# Shaping a nanobody against a CDGSH zinc finger protein

The target is an iron-binding CDGSH zinc finger protein from Gammaproteobacteria.

Target sequence: MSQPNILTIRPDGPLQFEGDLTLQDADGNVLLQGNEAWLCRCGRSRDKPYCDGAHKHCGFTDPAVFEDTRGESLQSDSGHLTLIVKQNAMLLVKGPLTLVSRDGQSGSTRNRTALCRCGESKNKPFCDASHNACGFRG

Starting nanobody, numbered sequentially rather than by an antibody scheme: QVQLVESGGGLVQVGGSLRLSCVVSGSYSSIRYIGWYRQAPGKRREMVADINGRGRTEYAGSVKGRFTISRDNAKKTSYLQMNNVKPEDTGVYYCRLIAASFYWGQGTQVTVSS

The two are predicted to dock like this:
């Protein structure tokens, strides 16, 4: 029986995915296939899209307190999660996903979402297109 | 319906010990995490400890070495053993289950007195 896909949003830190995952780039090349991925959301990793610890030293702050006005009931309790790294832009997530903050402040469920990679969204962890204004590369 | 029921809270003297229990009942998907959180008056809720389906644990720095989380899968119960308690451990302790969805218990009060 497949386990649920969980995103844990760490305060001042990365996106921690657990589940049945395929991570691919914008061209469709598979970067990772497995059950865990730690992805950068601060915009400063030298090993993008992966977290390399840069968030600890780059001044990135986010308490992982959020309200998801676009949250929805899961279409399935489990399933495959596709993570697509859009070049110089967001992380697109397709599939059933339970999102929680590490500290228990916030939570939601989604069947599709776009997540900030640049560190500048005003609606963290979700993308608000700030990557365009800030000149994000990665 | 998923229900989490915490128990074992109460008054405990500084330096003493207390064991909290969280019993999970109802129909839910495979468990990814079960954890303990606490909230003092006027403060944000904070993580205390959690344990995943394979038994891996994580603790807040403020309780590491003093508190131990465990689980009994047969009884669908998580335990938080609190040793050498301090006044700052006072608060309402909540159990959280993460599966396809996430669920909270209603909490149990822990009061540390001198």
């Amino acid at each position: 029986m497949s386990q649920p896909n969980i995103l844990t949003i760490r305060p001042d830190g990365p996106l921690q995915f657990e589940g049945d995952l395929t991570l691919q780039d914008a061209d469709g090349n598979v970067l990772l296939q497995g059950n865990e991925a730690w992805l950068c959301r601060c915009g400063r990793s030298r090993d993008k899209p992966y977290c390399d610890g840069a968030h600890k030293h780059c001044g990135f702050t986010d308490p992982a307190v959020f309200e998801d006005t676009r949250g929805e009931s899961l279409q399935s309790d489990s399933g495959h999660l596709t993570l697509i790294v859009k070049q110089n832009a967001m992380l697109l997530v397709k599939g059933p996903l339970t999102l929680v903050s590490r500290d228990g402040q916030s939570g939601s469920t989604r069947n599709r979402t776009a997540l900030c990679r640049c560190g500048e969204s005003k609606n963290k962890p979700f993308c608000d297109a700030s990557h365009n204004a800030c000149g994000f590369r990665g | 319906q998923v229900q989490l029921v915490e128990s074992g809270g109460g008054l405990v003297q500084v330096g003493g010990s207390l064991r909290l229990s969280c019993v999970v009942s109802g129909s839910y998907s495979s468990i990814r995490y079960i954890g303990w959180y606490r909230q003092a008056p006027g403060k944000r809720r904070e993580m205390v400890a959690d344990i995943n389906g394979r038994g891996r644990t994580e603790y807040a720095g403020s309780v590491k070495g003093r508190f131990t989380i465990s689980r009994d899968n047969a009884k669908k119960t998580s335990y938080l053993q609190m040793n050498n308690v301090k006044p700052e451990d006072t608060g309402v302790y909540y159990c959280r289950l993460i599966a396809a969805s996430f669920y909270w218990g209603q909490g149990t009060q822990v009061t540390v007195s001198s």

Every structure and binding outcome described here is computed, not measured.

## CDR1 and CDR3 around target Pro4 and Thr98

Trial 1 makes S30I in CDR1. With this mutation included, the binder is predicted to underperform the reference, meaning the best design so far, here the starting nanobody. Ser30 only grazes the target's N-terminus, whereas Ile30 rests against target Pro4 and Asp77. The pose shifts: binder Ser29 loses its contact with Asp77, and binder Arg32 leaves target Gln3 for a salt bridge with Asp77 and a hydrogen bond to Thr98. The rearrangement apparently costs more than the new contacts return, and the mutation is dropped.

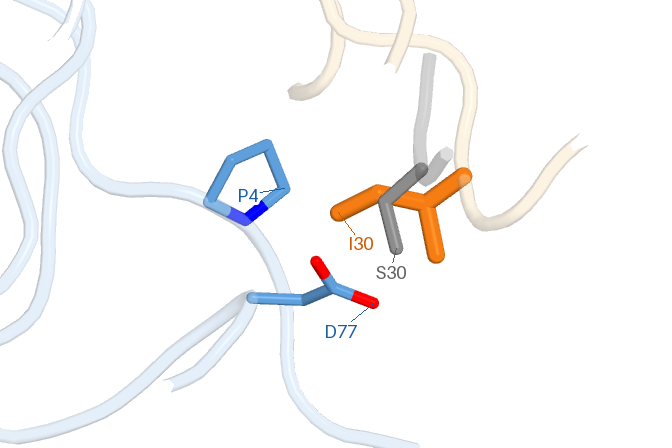
S30I near target Pro4 and Asp77, with the old binder laid onto the new pose, the old side chain gray, the new one orange and target residues blue. Only one of the repeated predictions is pictured each time, with dashes for its possible hydrogen bonds; only those that persist from model to model count as bonds in the text.

Trial 2 makes A99P+F102N in CDR3. The predicted affinity conferred by the pair trails that of the reference by a wide margin. In the reference, binder Ala99 lightly brushes target Pro4, Ile6 and Thr98, while binder Phe102 lies against target Val100, Gly107 and Ser108. The variant cannot be placed reliably on the target. Proline may distort the loop, and asparagine gives up a broad nonpolar ring, but this trial cannot separate the two effects.

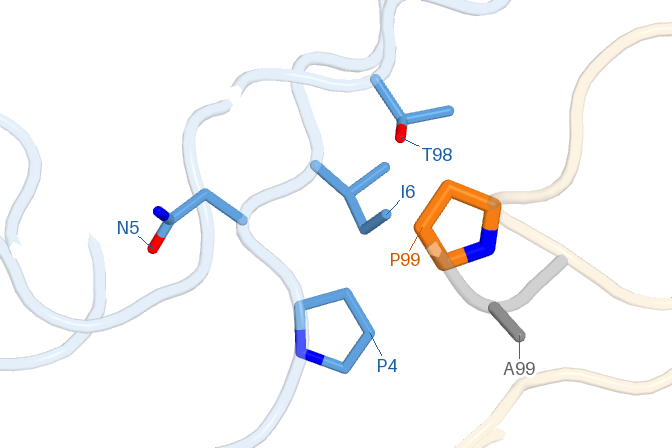
A99P, with the variant laid onto the earlier pose beside target Pro4, Asn5, Ile6 and Thr98.

Trial 3 makes I98V in CDR3. Benchmarked against the reference, the variant ranks higher for predicted binding. Valine keeps isoleucine's hydrophobic contact with target Ile6 and Val100, and binder Arg96 gains a hydrogen bond to the backbone of target Ser101. A side chain that is one carbon smaller, yet still branched and nonpolar, may let the loop settle better against these strands. Val98 enters the reference.

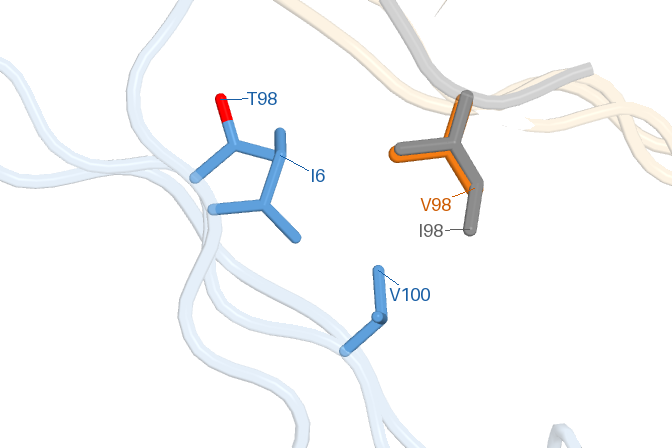
I98V beside target Ile6, Thr98 and Val100.

Trial 4 makes S101A in CDR3. Following this mutation, the binder is expected to bind more weakly. Binder Ser101 has only a glancing contact with target Thr98, and alanine has no persistent contact at all. So small a difference does not clearly explain the loss. Serine stays.

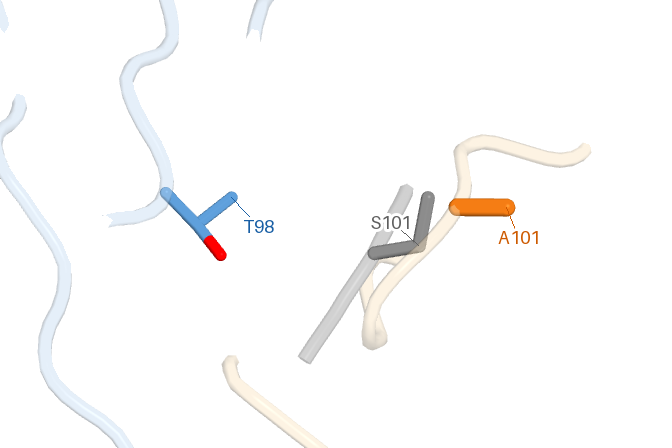
S101A beside target Thr98.

Trial 5 makes S30I+S101G. As long as both are included, the binder is predicted to outbind the reference. Where Ser30 skims the target's N-terminus, Ile30 now nestles against Met1 and Gln3. Binder Gly101 replaces serine's marginal contact with a backbone hydrogen bond to target Thr98, and the neighboring backbone bond to that threonine passes from binder Ala100 to Ala99.

Glycine's conformational freedom plausibly helps the loop present its backbone to Thr98. However, S101G is not tested alone, and S30I is tested alone only in the starting design, where it takes a different pose. The gain belongs to the pair, and both are carried forward.

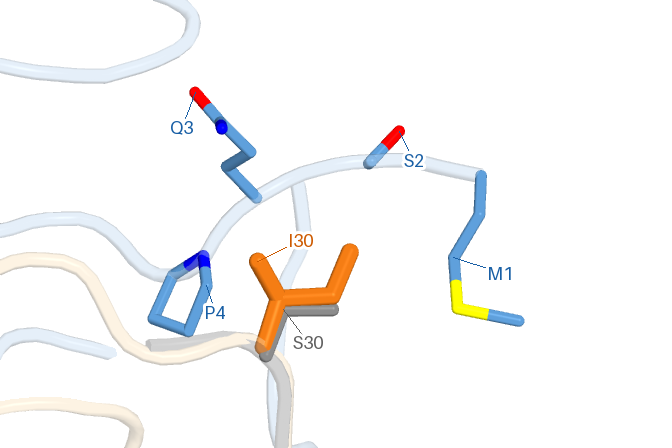
S30I beside target Met1, Ser2, Gln3 and Pro4.

Trial 6 makes I30M. The computed affinity it confers roughly equals that of the reference. Methionine keeps isoleucine's contact with target Gln3 but not with Met1, suggesting that the very tip of the target chain contributes little. Ile30 is retained.

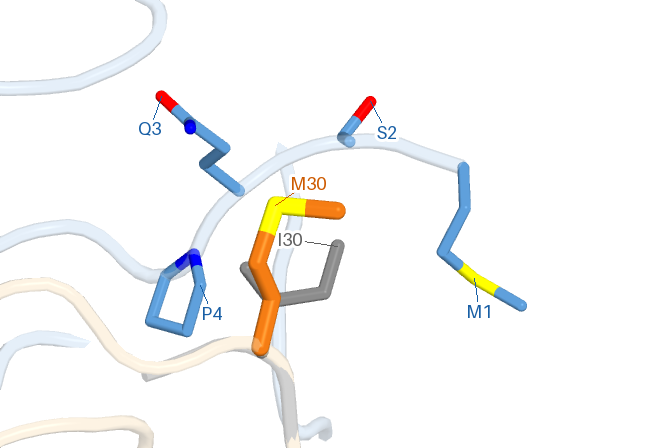
I30M beside target Met1, Ser2, Gln3 and Pro4.

Trial 7 makes A100L in CDR3. Set against the reference, the variant ranks far lower for predicted binding. Binder Ala100 fits against target Pro4 and Asp77, and with leucine no dependable pose emerges. The likely reason is that a space suited to a methyl group cannot take a much larger side chain.

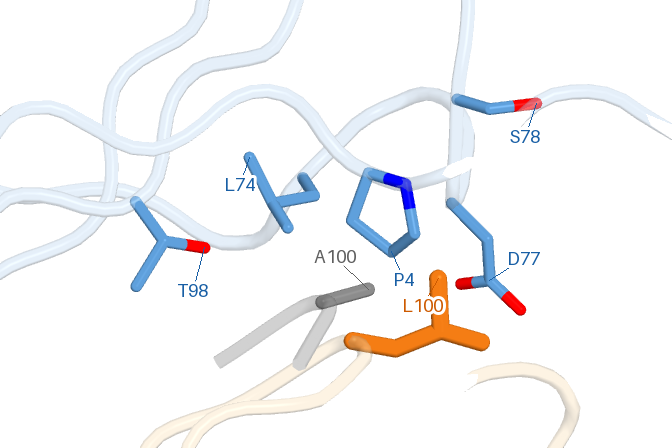
A100L, with the variant laid onto the earlier pose near target Pro4, Leu74, Asp77, Ser78 and Thr98.

Trial 8 makes G101D. After this change, modelled binding is much weaker. The backbone hydrogen bond from position 101 to target Thr98 disappears, and aspartate scarcely reaches Thr98 and Thr109. A new contact between binder Met47 and target Arg102 does not compensate. Adding a charged side chain probably disfavors the close backbone approach that glycine permits, and Gly101 stays.

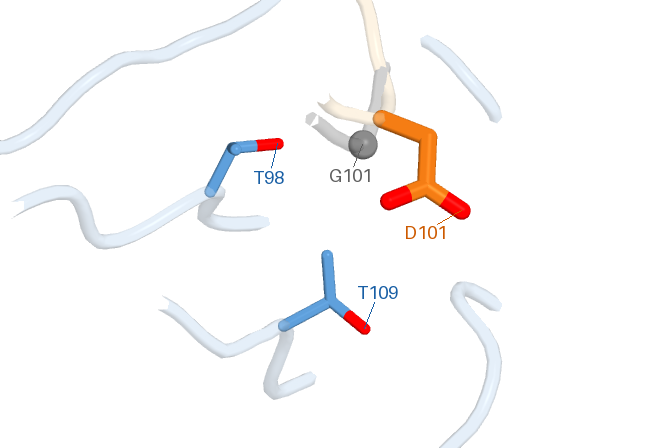
G101D beside target Thr98 and Thr109.

## Target Arg10, Glu18 and Arg102 and the adjoining strands

Trial 9 makes I30R+E58D, the latter in CDR2. With both in place, the binder is predicted to track the reference closely. Arg30 leans on target Met1 and Gln3 just as isoleucine does. Binder Glu58 forms salt bridges with target Arg10 and Arg102, while the shorter aspartate pairs only with Arg102. Binder Tyr37 also loses its hydrogen bond to that arginine's backbone. Keeping the negative charge may be enough, although the mutations could be offsetting each other. Neither is kept.

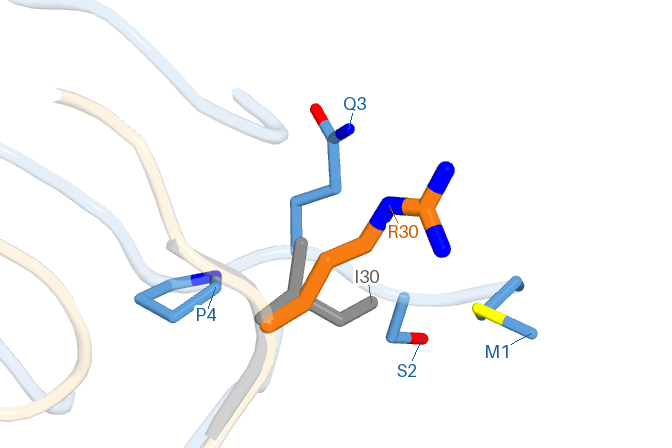
I30R beside target Met1, Ser2, Gln3 and Pro4.

Trial 10 makes Y33R+A99F, in CDR1 and CDR3. The resulting predicted affinity falls far short of the reference's. Before the change, binder Tyr33 lies against target Glu18 and hydrogen bonds to it, while the backbone of binder Ala99 bonds to target Thr98. Afterward, the binder has no well-defined placement. Arginine might seem a natural partner for glutamate, but any benefit cannot be seen here. Crowding by phenylalanine, loss of the tyrosine ring, or both could be responsible.

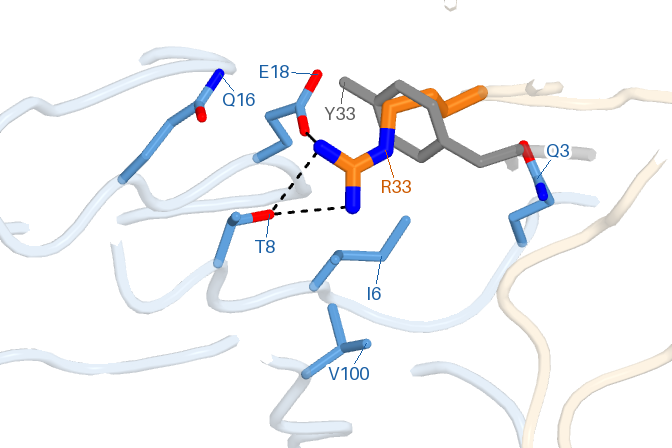
Y33R among target Gln3, Ile6, Thr8, Gln16, Glu18 and Val100.

Trial 11 makes Y33H. Compared with the reference, this variant ranks higher for computed binding. Histidine preserves both the packing and the hydrogen bond with target Glu18, while binder Ile30 loses touch with target Met1. A smaller polar ring may sit more comfortably by the carboxylate, though the contacts alone do not account for the gain. His33 joins the reference.

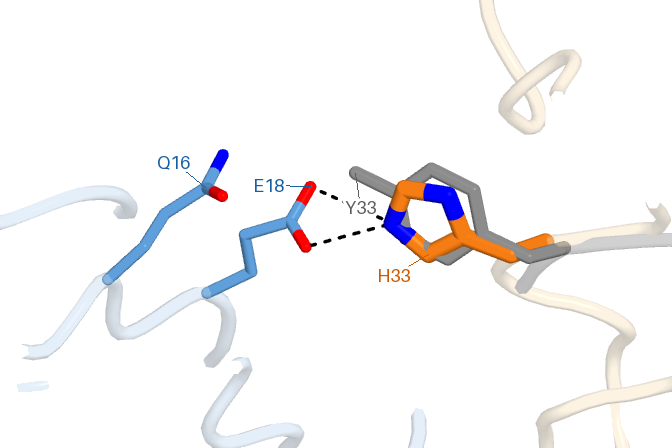
Y33H beside target Gln16 and Glu18.

Trial 12 makes E58V. Following this mutation, the binder is predicted to hold the target far more weakly. Valine cannot form glutamate's salt bridges with target Arg10 and Arg102, and it finds no lasting contact of its own. The effects spread: binder His33 loses its hydrogen bond to target Glu18, and binder Arg32 its contact with target Gln3. Binder Tyr37 moves its hydrogen bond from the backbone of target Arg102 to that of Asp103, and binder Ile30 gains contacts with target Met1 and Ser2. The acid at position 58 seems to help align the wider interface, and it remains.

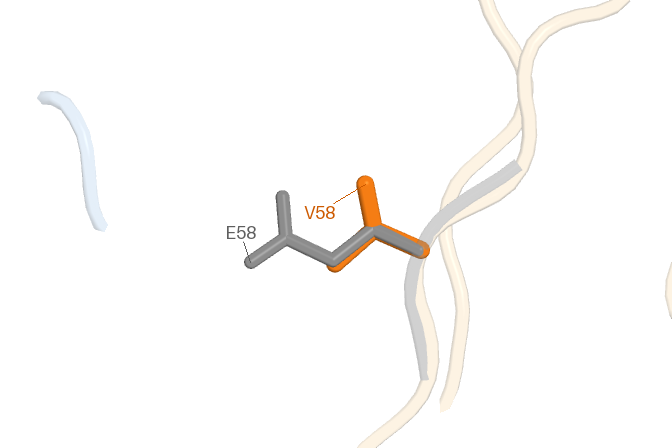
E58V, with the old binder laid onto the new pose and no target residue close enough to draw.

## CDR3 at target Ile6 and Thr98, CDR2 at Arg102

Trial 13 makes A99P alone. As long as this proline is present, the binder is expected to underperform the reference severely. The backbone of binder Ala99 hydrogen bonds to target Thr98, whereas the variant has no trustworthy pose. Proline restricts the backbone and lacks an amide hydrogen, either of which could disrupt this stretch of CDR3. It may therefore suffice to explain trial 2, leaving the effect of F102N unknown.

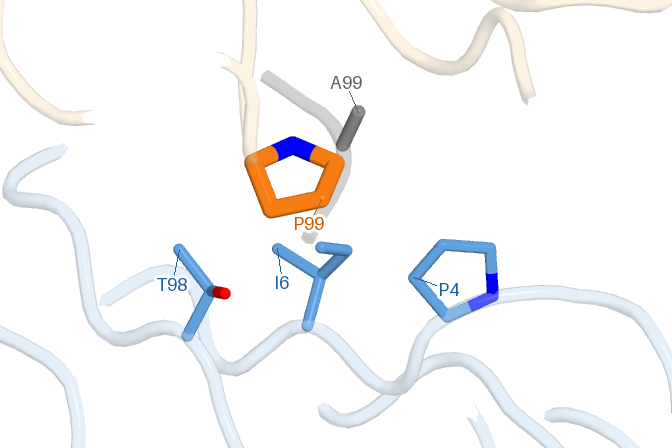
A99P, with the variant laid onto the earlier pose beside target Pro4, Ile6 and Thr98.

Trial 14 makes V98S. The modelled affinity conferred by serine lags far behind that of the reference. Binder Val98 covers target Ile6 and Val100, and without it no convincing complex is found. A small polar side chain is presumably a poor partner for this hydrophobic patch. Together with trial 3, this suggests that trimming position 98 helps only while enough nonpolar surface remains.

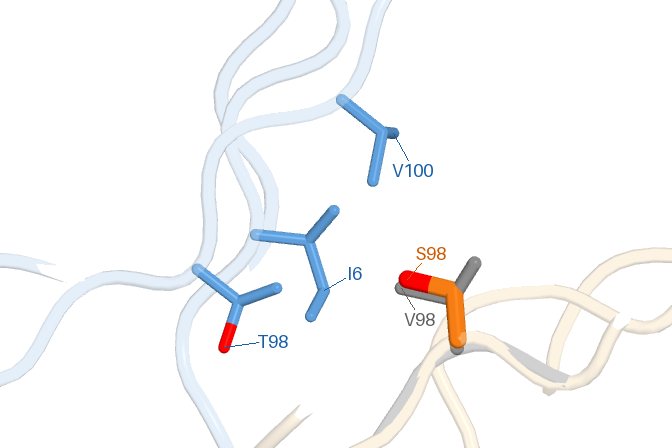
V98S, with the variant laid onto the earlier pose beside target Ile6, Thr98 and Val100.

Trial 15 makes E58R. Benchmarked against the reference, the variant ranks much lower for predicted binding. Arg58 touches target Arg102 and hydrogen bonds to its backbone, but glutamate's salt bridges are gone and like charges now sit close together. As with valine, the His33 hydrogen bond to target Glu18 and the Arg32 contact with target Gln3 are lost, and binder Tyr37 switches to the backbone of target Asp103. The shared pattern points to the missing negative charge as the main cause, with repulsion possibly adding to it. Glu58 stays.

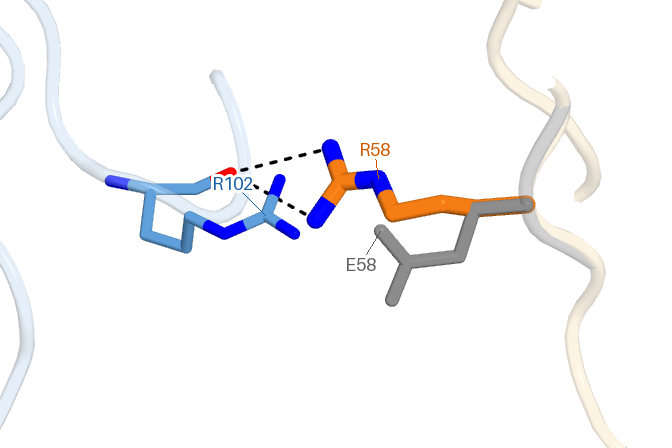
E58R beside target Arg102, with the old binder laid onto the new pose.

## The whole interface

The best design is the reference established in trial 11, carrying S30I+Y33H+I98V+S101G. It ranks far above the starting nanobody for predicted binding, and its interface is modelled with confidence.

Final sequence: QVQLVESGGGLVQVGGSLRLSCVVSGSYSIIRHIGWYRQAPGKRREMVADINGRGRTEYAGSVKGRFTISRDNAKKTSYLQMNNVKPEDTGVYYCRLVAAGFYWGQGTQVTVSS

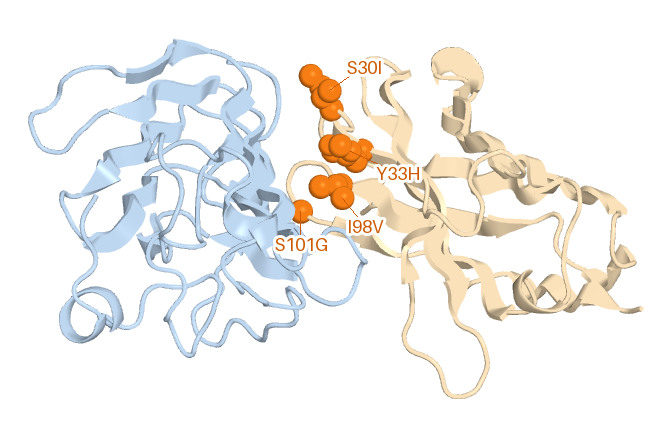
The final complex, with the target pale blue, the binder pale orange and the side chains that differ from the start shown as orange spheres.

The predictions favor a compact CDR3 lying close to the target's strands. Binder position 98 calls for a modest hydrophobic side chain against target Ile6 and Val100, with valine the best of those tried. Ala99 and Gly101 offer their backbones to target Thr98, and Ala100 fits by target Pro4 and Asp77. Outside this loop, the models favor an acid at position 58 facing target Arg10 and Arg102, and a hydrogen-bonding ring at position 33 beside target Glu18, preferably histidine. Position 30 appears more permissive in designs carrying Val98 and Gly101.

Binder Arg32, Arg96 and Phe102 add further contacts, as do framework residues Tyr37, Arg45, Met47 and Trp104 along the target loop from Arg102 to Gln105, although no trial isolates their contributions. The predictions argue against serine at binder position 98, proline at 99, added bulk at 100, alanine or aspartate at 101, and removing or reversing the negative charge at 58.